# Reading substitutions in a minibinder

The target is a transcriptional repressor from Acidobacteriota, possibly a single domain of it.

Target sequence: MKQRRQSPGKQTNASEPPLTRQRQAVLDVVRSGDTHPTAAEVFAAARKRLPAISFATVYNSLRYLKEAGLVREIPFGNGASRYDRETDRHDHAICSSCGKLVDFDLPGTVSLMRSAARTSRFKPQSVHLTLVGLCPKCSK

Starting minibinder: GVADFVARARDFAVFAGGPSAERAELMAVIEALLDEEGLPDDDPEIQRLLRRLDRLIDRQMREYERRQRRRRQ

Modelled complex:
């Protein structure tokens, strides 16, 4: 199902069908706490509510929620992608040793987006910065 | 797509703390059908193998959950 008049990342109650029980359980997992779970972590947590849920159903639910703009995928090159309940723009830092993930807002990303658009000749729709490095505890 | 599903299934191996030869073999066959044979995502054989992979993941997740309960005891 798609909603042509709604912005990605915003849930509305007009003309959009309700989420299935399984999709709602997956969304609830991503929205709980300040975590940025991987698909495997979402799967493990979703099974606590719906013990019969399959990995394929969790994957398809996450894909649906991402396409509907209700969650965002944070890709990492050598690590598992994480899922973020916040769909508004913000940047992430992840520790390559322990996986700690921190949200931050970096000034100047508008200028970076403009430079990337000029160089690539793309009309950009979004830009997201992911800083990969060591957290304070792992950098000793 | 199917390649993305396999990548997400690989995350399960990292989470569950170990390799599985059966899972690795299924993933390698699926990847070969996609990359070497050029089969589309909706090909019936790929879909059959994905269902096998999904059932295997479910079994391994139940095993992982049992191990986690024992460690807490």
């Amino acid at each position: 199902m798609k909603q042509r008049r709604q912005s990605p990342g915003k849930q509305t109650n007009a003309s959009e069908p309700p989420l299935t029980r399984q999709r709602q359980a997956v969304l609830d997992v991503v929205r709980s706490g300040d975590t940025h779970p991987t698909a495997a972590e979402v799967f493990a947590a979703a099974r606590k509510r719906l013990p019969a849920i399959s990995f394929a159903t969790v994957y398809n639910s996450l894909r649906y929620l991402k396409e509907a703009g209700l969650v965002r995928e944070i890709p990492f090159g050598n690590g598992a992608s994480r899922y973020d309940r916040e769909t508004d723009r913000h940047d992430h830092a992840i520790c390559s040793s322990c996986g700690k993930l921190v949200d931050f807002d970096l000034p100047g990303t508008v200028s970076l987006m403009r430079s990337a658009a000029r160089t690539s000749r793309f009309k950009p729709q979004s830009v997201h910065l992911t800083l990969v490095g060591l957290c304070p505890k792992c950098s000793k | 797509g199917v390649a993305d599903f396999v990548a997400r299934a690989r995350d399960f191996a990292v989470f569950a703390g170990g390799p599985s030869a059966e899972r690795a073999e299924l993933m390698a066959v699926i990847e070969a059908l996609l990359d070497e044979e050029g089969l589309p995502d909706d090909d019936p054989e790929i879909q059959r193998l994905l269902r096998r992979l999904d059932r295997l993941i479910d079994r391994q997740m139940r095993e992982y959950e049992r191990r986690q309960r024992r460690r807490r005891q």

All structures and binding effects described here were predicted by computer, not measured in a laboratory.

## Candidate 1: R8M

Binder R8, in helix 1, lay against target A39, F55 and Y59 and formed a salt bridge with target E73. Following R8M, the complex showed improved predicted binding, and this candidate became the parent sequence.

M8 kept all but the salt bridge, suggesting that a flexible, nonpolar chain suited this hydrophobic patch. Elsewhere, binder D58 gained contact with target S54 and a hydrogen bond to the target's F55 backbone. Binder D4 lost its hydrogen bond to target Y59 but no longer sat near the like-charged target E73.

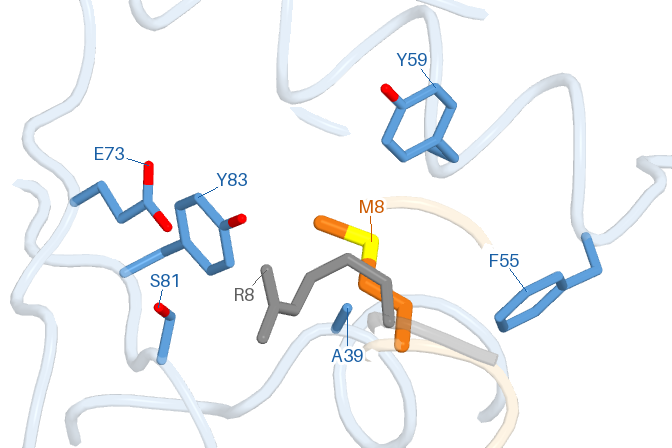
R8M, with the old side chain gray, the new one orange, and target residues including A39, F55, Y59 and E73 blue. Here and below, any dashes link polar atoms that lie close in one sampled model; the text follows the consensus of the predictions, so the two can differ.

## Candidate 2: F12Q

Binder F12, in helix 1, rested against target F43. For binding, F12Q was predicted to be very harmful, and the parent was kept. The candidate could not be placed reliably on the target, probably because polar glutamine could not replace the aromatic contact.

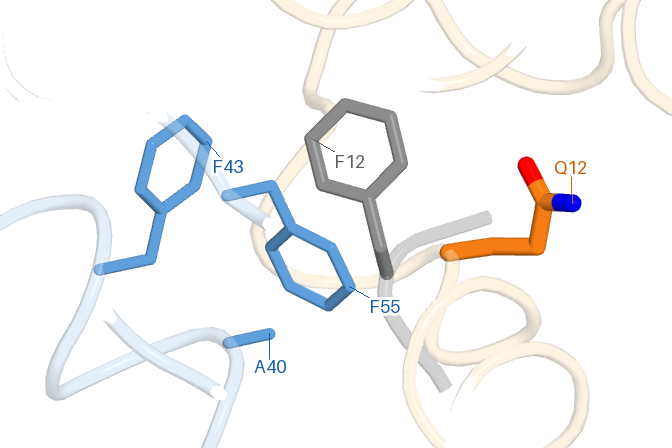
F12Q with target A40, F43 and F55.

## Candidate 3: D54N

Binder D54, in helix 3, touched target A56 and hydrogen-bonded to the target backbone at F55 and A56. With D54N introduced, we saw tighter predicted binding, and the substitution was carried forward. N54 kept only the A56 interactions, so the contacts did not explain the gain.

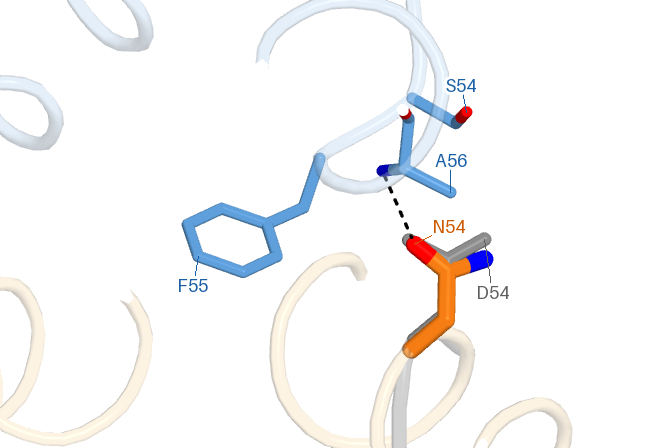
D54N with target S54, F55 and A56.

## Candidate 4: F12Q

In the updated parent, binder F12 still met target F43. What F12Q did to predicted binding was reduce it sharply, so it was dropped. Again no reliable complex emerged, suggesting that the need for this ring persisted.

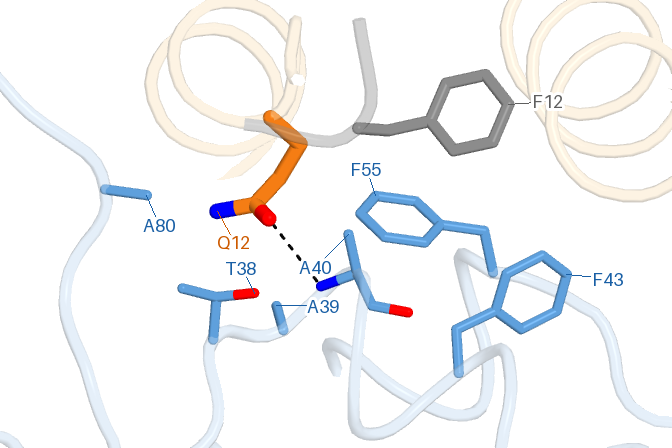
F12Q with target residues including A40, F43 and F55.

## Candidate 5: M8R

Binder M8 lay against target A39, F55 and Y59. Following M8R, the complex showed impaired predicted binding, and methionine stayed.

Arginine restored the salt bridge to target E73 but lost contact with target F55, while binder D4 regained its hydrogen bond to target Y59. Those polar interactions apparently mattered less than methionine's nonpolar fit.

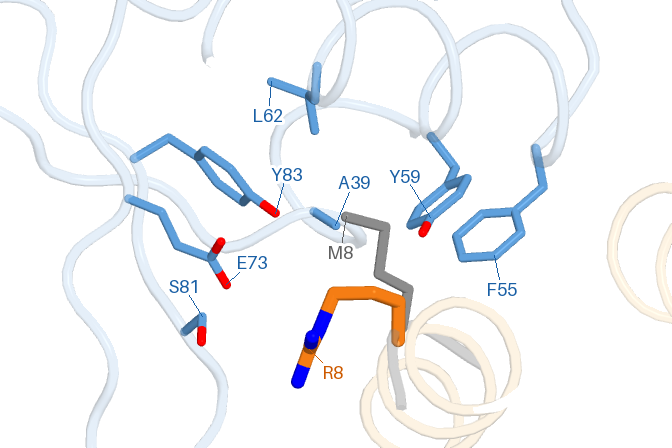
M8R with target residues including A39, F55, Y59 and E73.

## Candidate 6: F15Y, A32R and D58N

Binder F15, in helix 1, touched target A40, E41 and A44, while binder A32, in helix 2, had no consistent target partner. Binder D58, in helix 3, met target S54 and hydrogen-bonded to the target's F55 backbone. For predicted binding, F15Y, A32R and D58N together were beneficial, and all entered the parent sequence.

Contacts at these positions were unchanged, but binder M8 now also reached target V58. That added packing may have helped, though no single substitution could be credited.

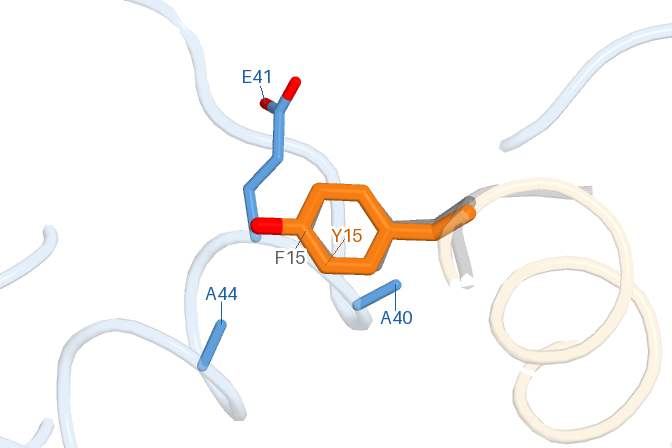
F15Y with target A40, E41 and A44.

## Candidate 7: F12Q, I57L and E63R

Binder F12 touched target F43. In binder helix 3, I57 touched target F55 and E63 made no lasting target contact. Introducing F12Q, I57L and E63R gave much looser predicted binding, and the parent stood.

The binder's placement became uncertain. F12Q was the likely cause, given its effect alone, although the others may have contributed.

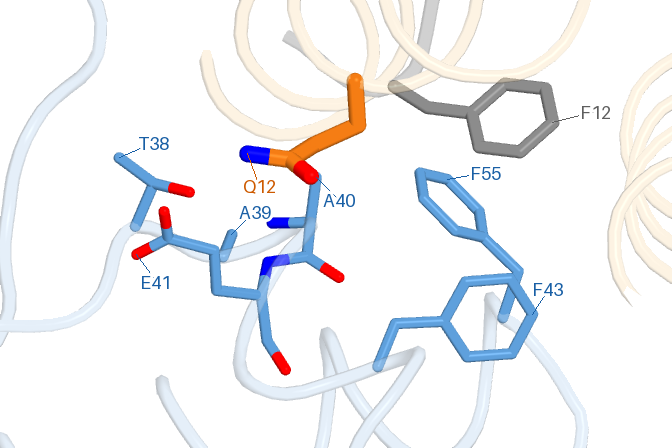
F12Q, overlaid on the earlier design's pose, with target residues including A40, F43 and F55.

## Candidate 8: G1A, F5G and D11K

The backbone of binder G1 hydrogen-bonded to target Y59. In binder helix 1, F5 nestled against target F55, A56 and Y59, while D11 touched target A80 and hydrogen-bonded to the target's A40 backbone. Relative to the parent, G1A, F5G and D11K greatly reduced predicted binding and were discarded.

No dependable arrangement was found. Glycine at position 5 plausibly removed packing and loosened the helix, but its effect was not isolated.

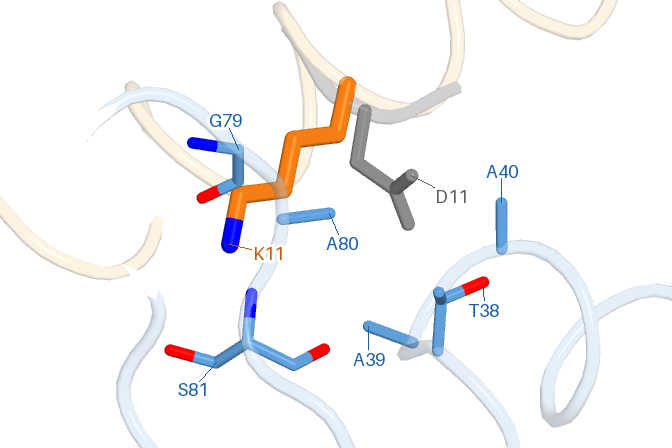
D11K, overlaid on the earlier design's pose, with target residues including T38, A40 and A80.

## Candidate 9: E36Q

Binder E36, in helix 2, had no persistent contact with the target. Following E36Q, the modelled complex showed impaired binding, so glutamate remained.

Q36 did not engage the target either. Binder M8 and A9 lost contact with target V58 and F55, respectively, while binder F12 and I57 gained target A40 and F43. The contacts did not reveal why this distant substitution mattered.

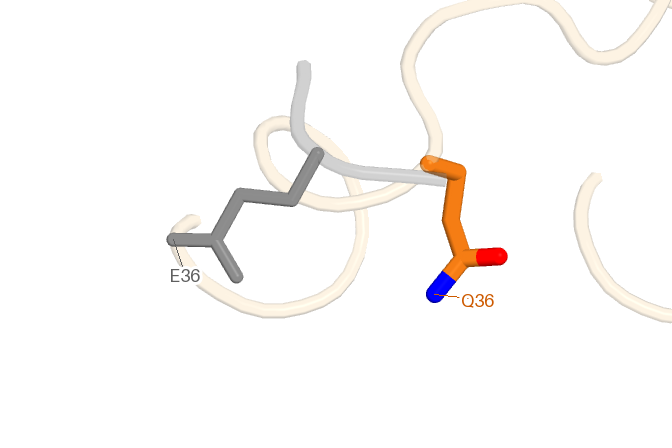
E36Q, with the old binder overlaid on the new pose and no target residue near enough to draw.

## Candidate 10: N54I

Binder N54 touched target A56 and hydrogen-bonded to its backbone. For binding, N54I was computed to be very harmful, and it was not kept. The candidate had no trustworthy position on the target, perhaps because isoleucine's branched, nonpolar side chain could not supply that hydrogen bond.

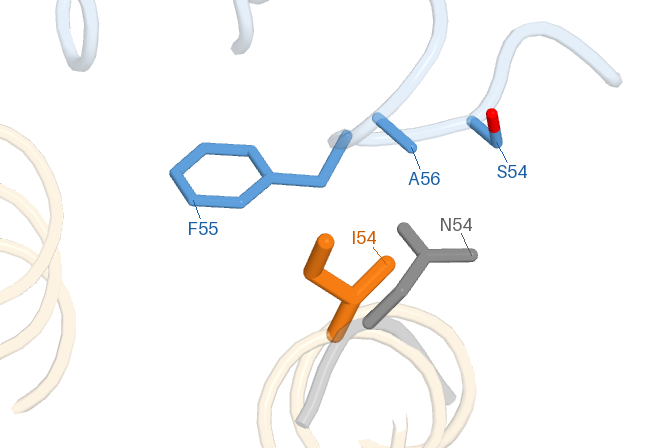
N54I with target S54, F55 and A56.

## Candidate 11: D4S

Binder D4, in helix 1, leaned on target Y59. With D4S introduced, we saw roughly steady predicted binding, and the parent was retained. S4 maintained the contact, suggesting that it did not require a negative charge.

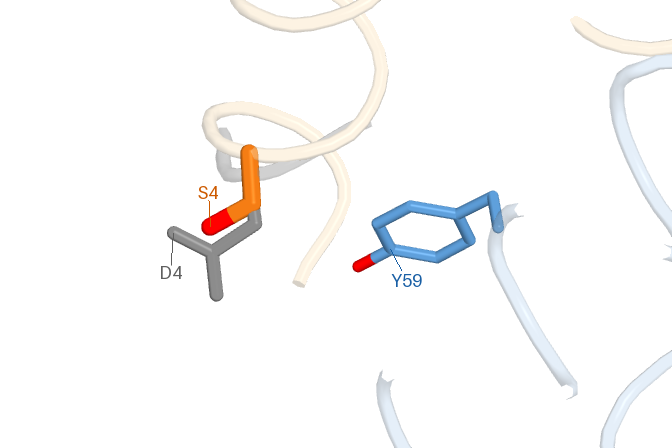
D4S with target Y59.

## Candidate 12: F5L, D11Q and M61Y

Binder F5 contacted target F55, A56 and Y59, and binder D11 contacted target A40 and A80. Binder M61, in helix 3, lay against target F43, A44 and R47. What F5L, D11Q and M61Y did to predicted binding was reduce it severely, and none was adopted.

The complex was too uncertain to show new contacts. Losing a ring at position 5 or crowding position 61 might have been responsible, but the substitutions could not be separated.

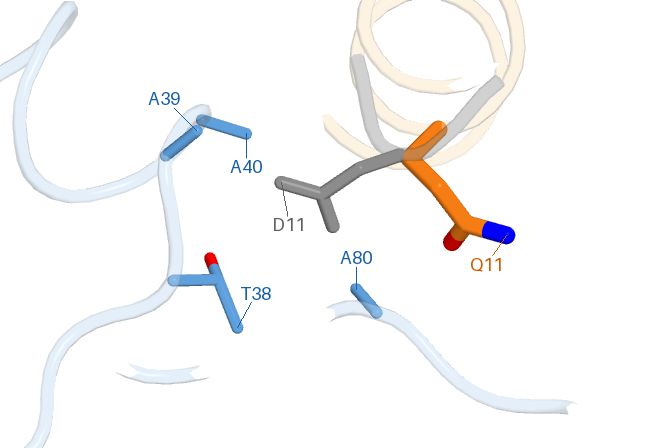
D11Q with target T38, A39, A40 and A80.

## Candidate 13: F5Y, I57V and E65D

Binder F5 touched target F55, A56 and Y59, and binder I57 shared that F55. Binder E65, in helix 3, lay along target R47 and formed a salt bridge with it. Following F5Y, I57V and E65D, the complex showed greatly impaired predicted binding, leaving the parent in place.

Y5 and V57 kept their partners, while D65 retained only the salt bridge. Shorter side chains or a poorly accommodated hydroxyl may have worsened the fit, with no single cause established.

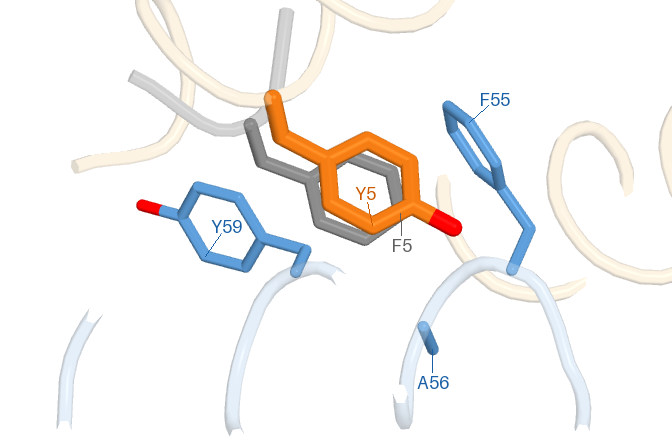
F5Y with target F55, A56 and Y59.

## Candidate 14: I57L

Binder I57 sat against target F55. For predicted binding, I57L alone was harmful, and isoleucine stayed. L57 still reached target F55, but binder M8 lost target V58. Since leucine and isoleucine are isomers, shape probably mattered here as well as hydrophobicity.

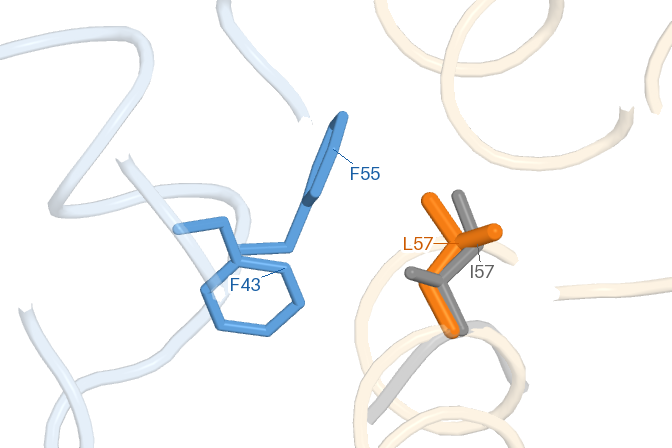
I57L with target F43 and F55.

## Candidate 15: N54D

Binder N54 met target A56 and bonded to its backbone. Introducing N54D left predicted binding about steady, and the parent kept asparagine.

D54 added a hydrogen bond to the target's F55 backbone without evident benefit. Asparagine's earlier advantage may have depended on context: with neighboring binder D58 now neutral N58, a charge at position 54 was perhaps easier to tolerate.

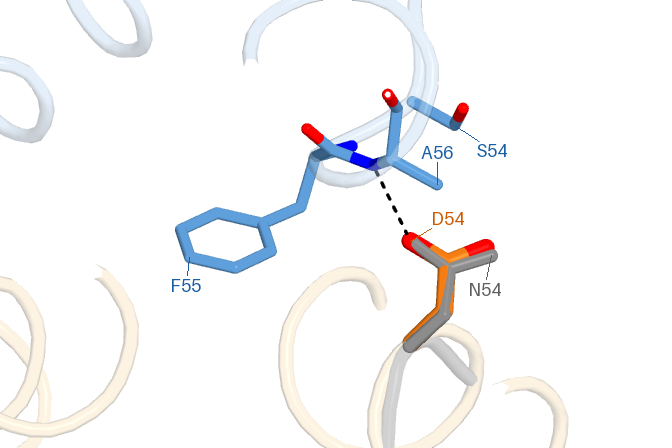
N54D with target S54, F55 and A56.

## Candidate 16: N54L

Binder N54 was still hydrogen-bonded to the backbone of target A56. Relative to the parent, N54L reduced predicted binding drastically and was set aside.

L54 touched target F55 and A56 without that bond, and binder N58 lost both its contact with target S54 and its bond to the target's F55 backbone. Added hydrophobic contacts from binder F12 and I57 apparently could not compensate.

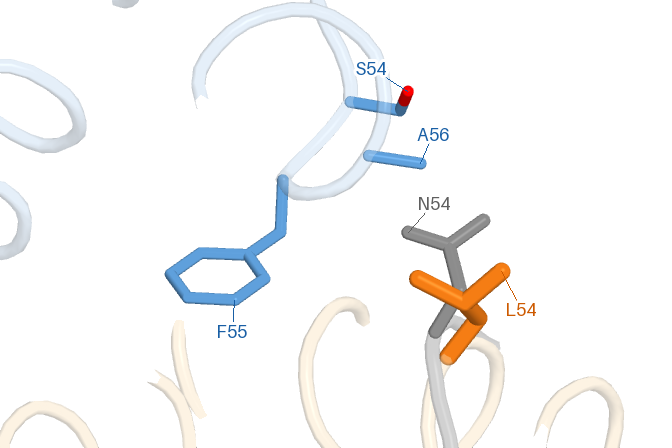
N54L with target S54, F55 and A56.

## Candidate 17: G1F, M8Y and I57D

Binder G1 hydrogen-bonded to target Y59, binder M8 touched target A39, F55, V58 and Y59, and binder I57 met target F55. Following G1F, M8Y and I57D, the complex showed severely impaired predicted binding, and the parent was kept.

No binding arrangement could be assigned with confidence. Bulk at position 8 or a charge beside target F55 were plausible causes, though neither was tested alone.

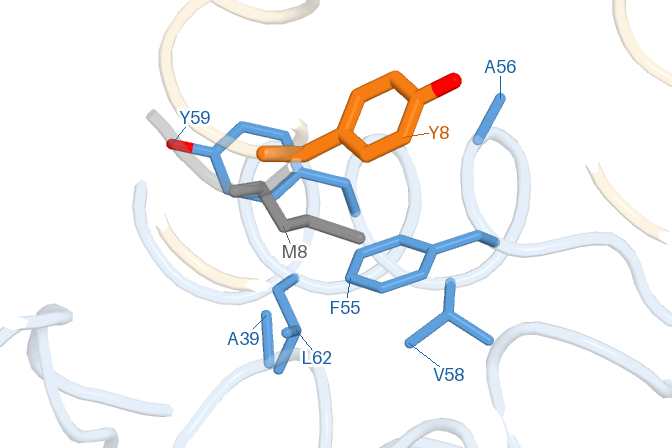
M8Y with target residues including A39, F55, V58 and Y59.

## What the predictions favor

Candidate 6 was the best overall. Carrying R8M, F15Y, A32R, D54N and D58N, it had a confidently modelled interface and far better predicted binding than the starting design.

Final sequence: GVADFVAMARDFAVYAGGPSAERAELMAVIERLLDEEGLPDDDPEIQRLLRRLNRLINRQMREYERRQRRRRQ

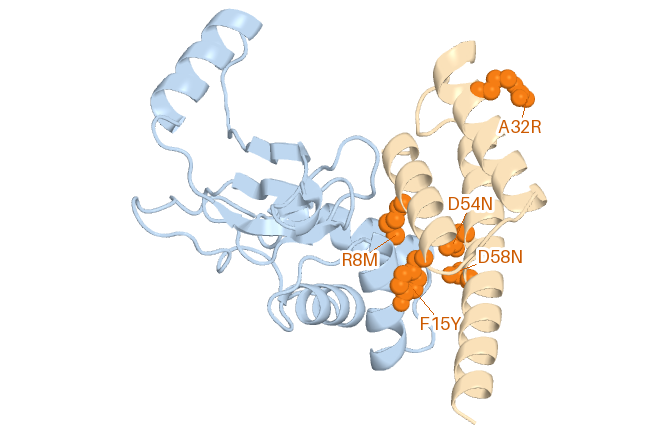
The final complex, with the target pale blue, the binder pale orange and side chains that differ from the start as orange spheres.

The predictions favor a closely fitted hydrophobic face on binder helices 1 and 3: flexible, nonpolar M8 against target A39, F55, V58 and Y59, aromatic F12 against target F43, and β-branched I57 against target F55. They also favor asparagine or aspartate at binder position 54, hydrogen-bonded to the target backbone.

Binder F5, Y15 and M61 added packing, binder D11 and N58 bonded to the target backbone, and binder E65 paired with target R47, although these positions were changed only in combination. Binder position 4 tolerated serine.

In the binder, the predictions argue against glutamine at 12, isoleucine or leucine at 54, leucine at 57, and trading M8 for a salt bridge. E36Q also cautions against assuming that positions outside the interface are free to change.